Mutating a nanobody against ribosomal protein uL22

The target is large ribosomal subunit protein uL22: MIKKSEMTKKAIAHGKYIRGSASKVRRVLDQIRGKSYRDALIMLEFMPYRSTDPITKVLRSAVANAEHNLGMEPSSLVISSASADNGPVMKRFRPRAQGRAFSIKKQTCHISISVESAPNQTNTEAQN

The starting nanobody, numbered sequentially rather than by an antibody scheme, is: QVQLQESGGGLVQPGGSLRLSCAASGSVDIIYIMGWYRQAPGKQREQVATILRDGIIRYADSVKGRFTISRDNAKNTVYLQMNSLKPEDTAVYYCNAGYFDSSFRLERSWGQGTQVTVSS

Predicted complex (target, then binder):
């Protein structure tokens, strides 16, 4: 049995303090995890959810990192991990005119997306 | 570099029908996403219907069962058949196309919009 190499290079990007619910974001991330970059972009553009915009931006940043730093082709990339964590709840309270400006709690989340080029399917000599 | 030309808008009574068309032109190999969005006065632009090159379709809940989207990939043209029109369907309808540029970025082009007015 030939074991798959664990020397896969990955590129990651983060989006911090993204306005929105982490649980809603996770549902979208579950849909794109494991997909190619092209298919993920098409799926995110297809979805009618507001949370797709920040996800798309983080995904594009991860791909740009892979292309720029690792020399990877965007057409070969797959999403290897995608996660969201709860961020701080942002409260804005400005009690001057009262009633409108201070009643809002803003949930935030942090998004992390990793992409990798699939290793060569016959790359068995890269074992340590 | 994709130009979109919409047609088919107009004034129609409630319960009536209209068919919108949008032809894409310009130097692009494949248009993966085509669709229709609308914007009523004072409201945000909203997705109405989207169709992928492989035929997968999504409708807004407010138009399901009344609107039908289709596309002709050879002509790079998308159609929206609007039946059982209601006054709340009154809006400017925008065609949209999604395609990948030479940097593998998903680009979106928008038409200028066509007015649909549903009133007695």
């Amino acid at each position: 049995m030939i074991k798959k190499s664990e020397m896969t290079k990955k590129a990651i990007a983060h989006g911090k303090y993204i306005r929105g619910s982490a649980s809603k974001v996770r549902r979208v991330l579950d849909q794109i995890r494991g997909k190619s970059y092209r298919d993920a972009l098409i799926m995110l553009e297809f979805m009618p959810y507001r949370s797709t915009d920040p996800i798309t931006k983080v995904l594009r940043s991860a791909v740009a990192n892979a292309e720029h730093n690792l020399g990877m082709e965007p057409s070969s990339l797959v999403i290897s991990s995608a996660s969201a964590d709860n961020g701080p709840v942002m409260k804005r309270f400005r009690p001057r005119a009262q009633g409108r400006a201070f009643s809002i709690k803003k949930q935030t989340c942090h998004i992390s997306i990793s992409v990798e080029s699939a290793p060569n399917q016959t790359n068995t000599e890269a074992q340590n | 570099q994709v130009q979109l030309q919409e047609s088919g808008g107009g004034l129609v009574q409630p319960g009536g029908s209209l068919r919108l068309s949008c032809a894409a032109s310009g130097s692009v190999d494949i248009i993966y996403i085509m669709g229709w969005y609308r914007q009523a006065p004072g409201k945000q632009r909203e997705q109405v219907a989207t169709i992928l090159r492989d035929g997968i379709i999504r409708y807004a809940d407010s138009v399901k069962g009344r609107f039908t989207i289709s596309r002709d990939n050879a002509k790079n043209t998308v159609y929206l058949q609007m039946n059982s029109l209601k006054p709340e369907d009154t809006a400017v309808y925008y065609c949209n196309a999604g395609y990948f540029d030479s940097s593998f970025r998903l680009e979106r082009s928008w038409g200028q919009g066509t007015q649909v007015t549903v009133s007695s």

All structures and binding effects described here are computed predictions, not experimental measurements.

What does Leu52Met/Arg58Thr do in the nanobody's CDR2? It is expected to reduce affinity. In the starting design, Leu52 rests against target Ile42 and Phe46, while Arg58 lies against target Phe46 and Pro48 and hydrogen-bonds to the Phe46 backbone. The variant has no reliable modelled pose, though threonine is plausibly too short to replace arginine here. The starting design remains the template, the best design so far, on which each variant is built.

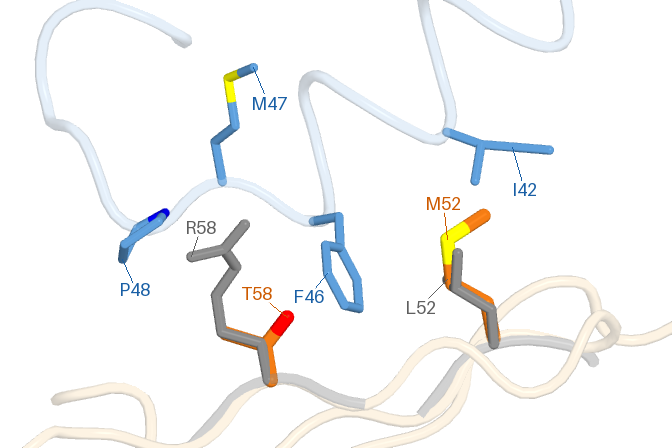
Leu52Met/Arg58Thr is laid onto the template's pose, with old side chains gray, new ones orange, and target Ile42, Phe46 and Pro48 blue. Dashes in these pictures mark polar contacts in a single prediction; a bond that most other predictions lack is treated as absent in the text.

How does Arg105Tyr/Leu106Met in CDR3 fare? Expected affinity is essentially unchanged, so the template stays. Tyrosine replaces a positive charge near target Arg60 and packs against that residue. Met106 keeps leucine's contact with target Glu45, adding Leu41, Ile42 and a backbone hydrogen bond to Arg60. Binder Phe104 also gains a backbone hydrogen bond to target Tyr37. The contacts do not explain why these additions bring no benefit.

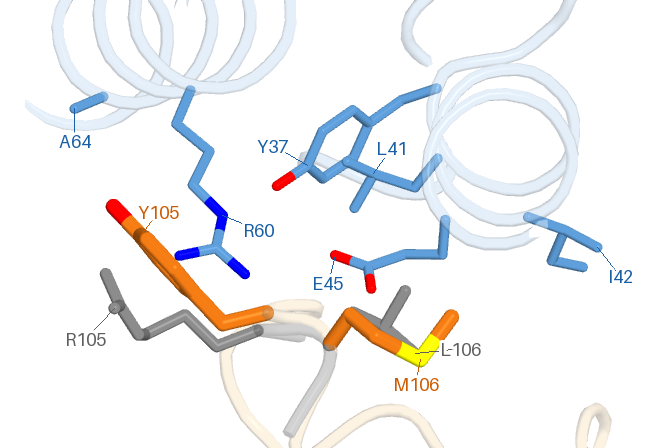
Arg105Tyr/Leu106Met is shown with target Tyr37, Leu41, Ile42, Glu45 and Arg60.

What about Tyr32Leu/Ile56Val? This pair is expected to reduce affinity and is set aside. In CDR1, Tyr32 touches target Arg38 and Ile42 and hydrogen-bonds to the arginine, which a leucine side chain cannot do. Valine shortens a CDR2 side chain that meets target Phe46. Either loss could matter, but the variant cannot be placed with confidence.

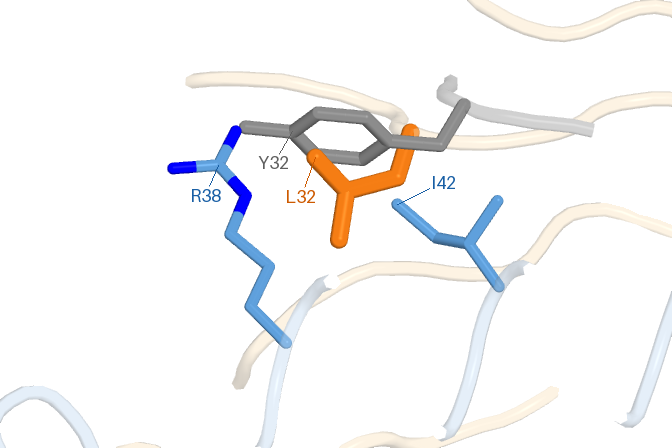
Tyr32Leu is shown with target Arg38 and Ile42.

Does Leu52Ile/Arg58Tyr change the prediction? Yes, it is expected to reduce affinity, and the template stands. Isoleucine moves the branch point of the side chain meeting target Ile42 and Phe46, and tyrosine puts a ring where arginine reaches the Phe46 backbone and Pro48. These shapes may fit poorly, although no dependable pose emerges to show it.

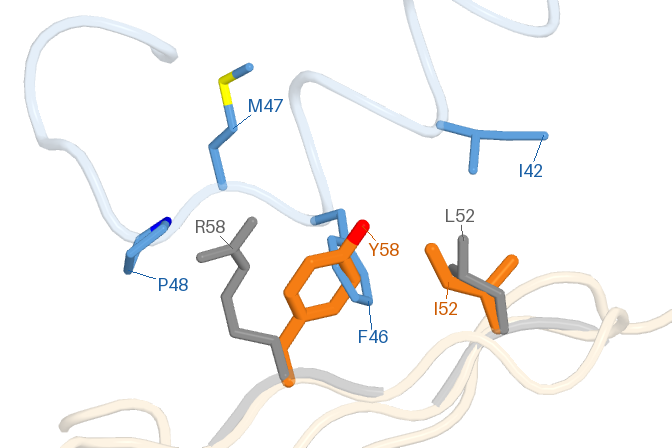
Leu52Ile/Arg58Tyr is laid onto the template's pose beside target Ile42, Phe46 and Pro48.

What follows from Ile57Pro/Arg105Lys? Reduced affinity is expected, and neither mutation is kept. Binder Ile57 only grazes target Phe46, and lysine at 105 preserves the positive charge that sits near target Arg60 in the template. Proline might distort the backbone between two binder residues that contact Phe46, but the variant's pose is too uncertain to tell.

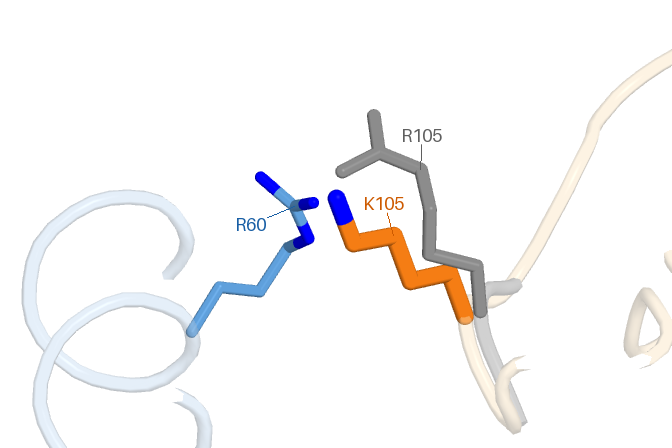
Arg105Lys is laid onto the template's pose near target Arg60.

How does Tyr32Asp/Phe100Ile compare? It is expected to enhance affinity greatly and becomes the template. Asp32 turns tyrosine's hydrogen bond with target Arg38 into a salt bridge and still touches Ile42. In CDR3, Ile100 retains phenylalanine's contacts with target Arg38, Leu41 and Ile42 and adds a backbone hydrogen bond to Arg38. Binder Phe104 gains contact with target Leu41 and a backbone hydrogen bond to Arg60. A complementary charge and a smaller hydrophobic residue may seat the loops better on this helix, though their contributions cannot be separated.

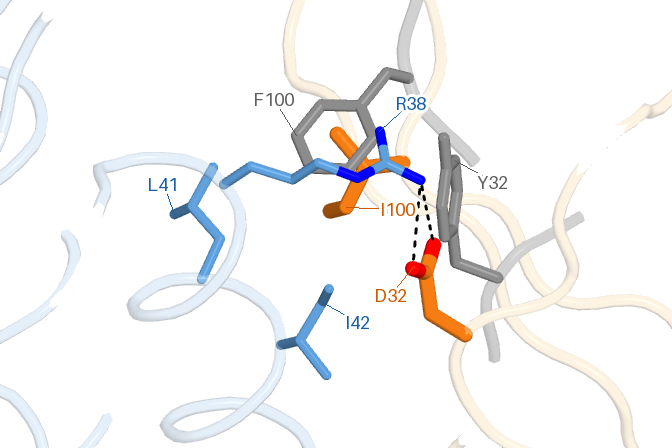
Tyr32Asp/Phe100Ile is shown with target Arg38, Leu41 and Ile42.

What happens when Ile56Leu/Gly98Ala is added? The pair is expected to enhance affinity, and both mutations join the template. Leu56 lies against target Phe46 as isoleucine does, and binder position 98 makes no lasting target contact either way. The contacts leave the gain unexplained; leucine may fit the ring better, or alanine may stiffen CDR3.

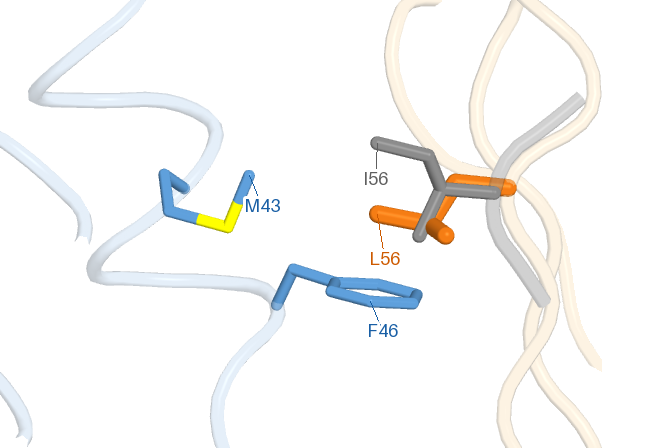
Ile56Leu is shown with target Met43 and Phe46.

Does Ser103Arg/Glu107Leu matter? It is expected to leave affinity about the same and is not carried forward. Neither CDR3 position consistently touches the target before or after mutation, which probably explains why the charge changes are tolerated.

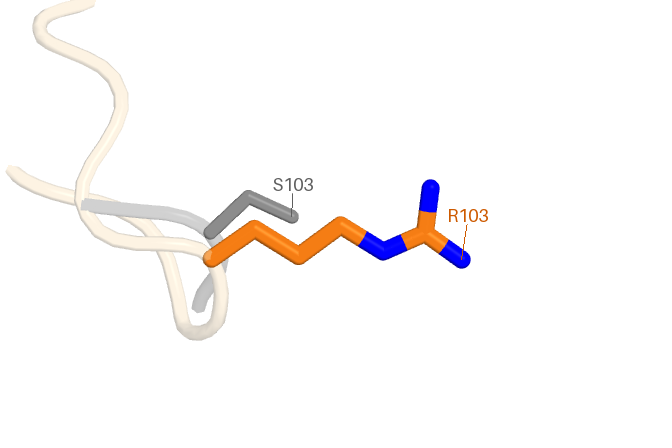
Ser103Arg is shown with no target residue close enough to draw.

What is the effect of Ile33Lys/Thr50Ser? It is expected to reduce affinity, leaving the template in place. Binder Ile33 nestles against target Ile42, Glu45 and Phe46, and lysine trades this packing for a salt bridge with Glu45. Ser50 still meets target Phe46 but lacks threonine's methyl group. The new charge pair apparently fails to repay the lost nonpolar contact.

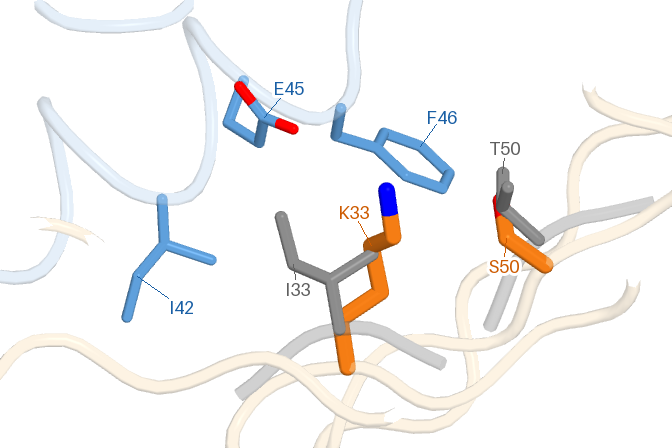
Ile33Lys/Thr50Ser is shown with target Ile42, Glu45 and Phe46.

Where does Asp32Tyr/Leu56Ser lead? A large reduction in affinity is expected, and the variant is dropped. Tyr32 touches target Ile42 but forfeits the Arg38 salt bridge, while Ser56 offers target Phe46 a smaller, polar surface. Binder Ile100 and Phe104 lose their backbone hydrogen bonds to the target, and Phe104 leaves target Leu41, suggesting that the disturbance spreads to CDR3.

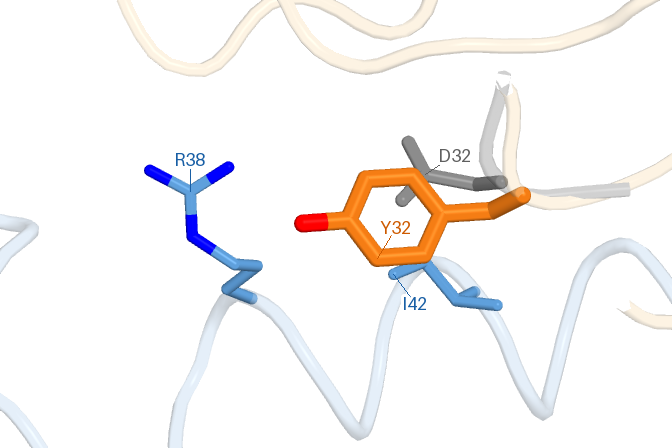
Asp32Tyr is shown with target Arg38 and Ile42.

And Asp32Leu/Thr50Trp? This variant is expected to reduce affinity sharply and is discarded. It has no trustworthy pose, so its contacts are unknown. Leucine cannot form aspartate's salt bridge with target Arg38, and tryptophan may be too bulky where threonine meets target Phe46.

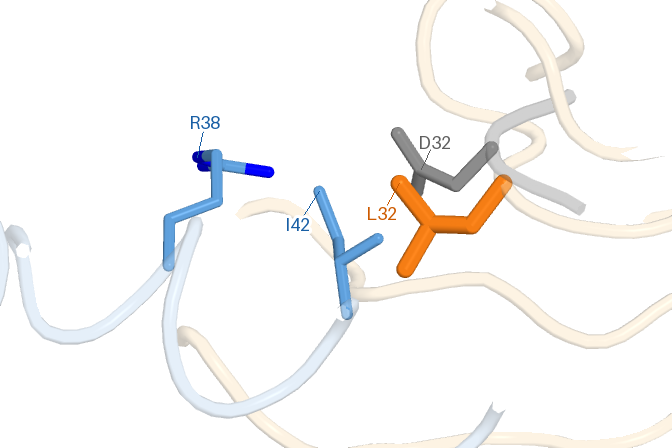
Asp32Leu is shown with target Arg38 and Ile42.

What comes of Ile57Phe/Arg58Phe? The two rings are expected to reduce affinity, so the template holds. Position 57 still only brushes target Phe46. Phe58 keeps arginine's contacts with target Phe46 and Pro48 and adds Tyr49, while binder Gln47 now reaches Pro48. These added contacts do not account for the decline.

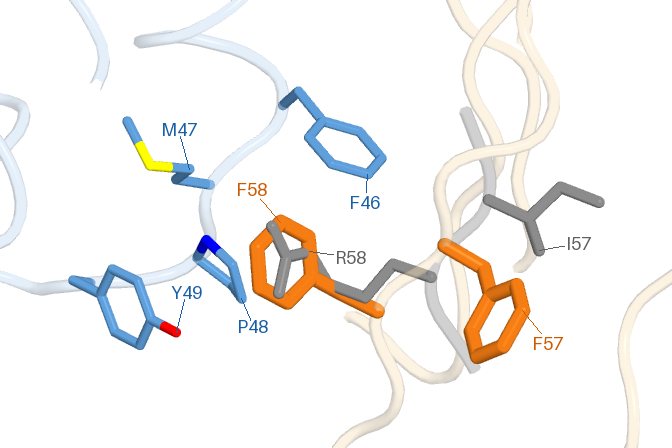
Ile57Phe/Arg58Phe is shown with target Phe46, Pro48 and Tyr49.

How does the template respond to Leu56Ile/Ile100Phe? Restoring these starting residues is expected to reduce affinity greatly, and neither is kept. Ile56 still meets target Phe46, and Phe100 still covers target Arg38, Leu41 and Ile42. However, the backbone hydrogen bond from position 100 to Arg38 disappears, as do binder Phe104's links to target Leu41 and Arg60. Asp32 is present throughout, so it seems insufficient alone to maintain these contacts; the larger ring may hinder CDR3 from settling.

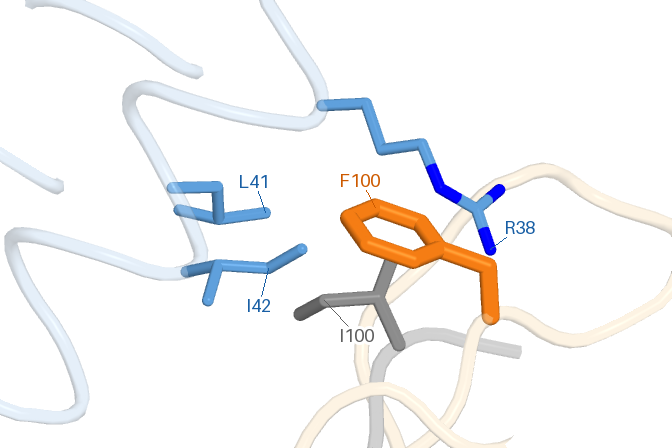
Ile100Phe is shown with target Arg38, Leu41 and Ile42.

What does Asp32Tyr/Arg53Tyr bring? It is expected to reduce affinity by a wide margin, and the template is unchanged. Tyr53 removes a positive charge near target Arg38 but finds no stable contact. Tyr32 touches target Arg38 and Ile42, with a hydrogen bond replacing the salt bridge. Binder Ile100 loses its backbone bond to Arg38, and Phe104 its contact with target Leu41. Any relief from repulsion seems outweighed by these losses.

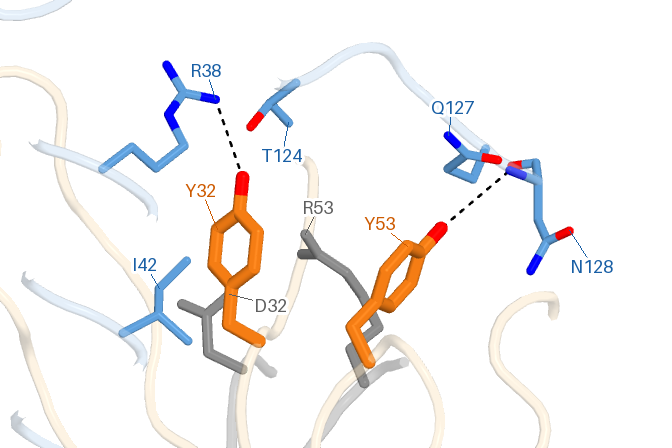
Asp32Tyr/Arg53Tyr is shown with target residues including Arg38 and Ile42.

How does Asp32Glu/Arg108His turn out? It is expected to reduce affinity and is not adopted. Glu32 preserves the salt bridge with target Arg38 and the contact with Ile42, but binder Ile100 loses its backbone bond to Arg38. In CDR3, His108 makes a hydrogen bond to target Glu45 where arginine makes a salt bridge. The longer acid, the largely uncharged histidine, or both could be responsible.

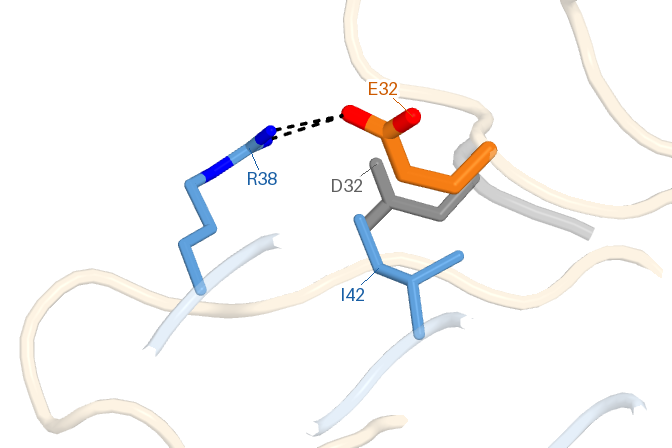
Asp32Glu is shown with target Arg38 and Ile42.

The best design overall carries Tyr32Asp/Ile56Leu/Gly98Ala/Phe100Ile, which together are expected to enhance affinity greatly over the start, and its interface is predicted with confidence. Its sequence is: QVQLQESGGGLVQPGGSLRLSCAASGSVDIIDIMGWYRQAPGKQREQVATILRDGLIRYADSVKGRFTISRDNAKNTVYLQMNSLKPEDTAVYYCNAAYIDSSFRLERSWGQGTQVTVSS

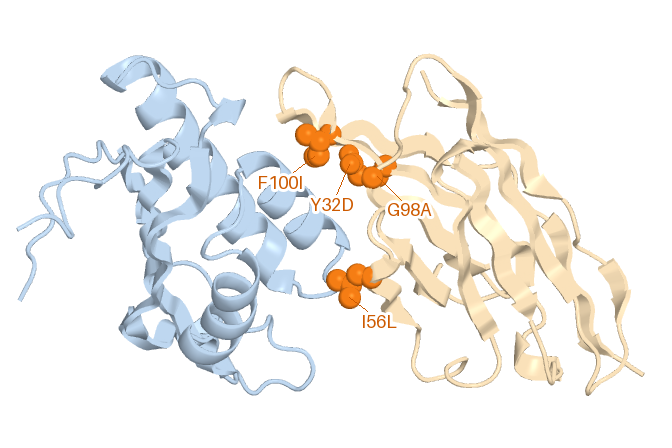
The final complex shows the target in pale blue, the binder in pale orange and the side chains that differ from the start as orange spheres.

What does this target want from a binder? Around target Arg38, Leu41 and Ile42, the predictions favor a short acid at binder position 32 together with a compact hydrophobic isoleucine at 100. Nearby, binder Phe104 spreads its ring across target Tyr37, Arg38, Leu41, Pro74 and Ser75. Target Phe46 is best served by the modestly sized binder residues Ile33, Thr50, Leu52 and Leu56, with Arg58 extending to target Pro48, while binder Arg108 supplies a positive partner for target Glu45.

The predictions disfavor variants that give up Asp32, restore a ring at 100, replace Arg58, or put charged, smaller polar or very bulky side chains at 33, 50 or 56. Because the mutations come in pairs, these preferences are inferences, and extra contacts alone do not promise higher predicted affinity.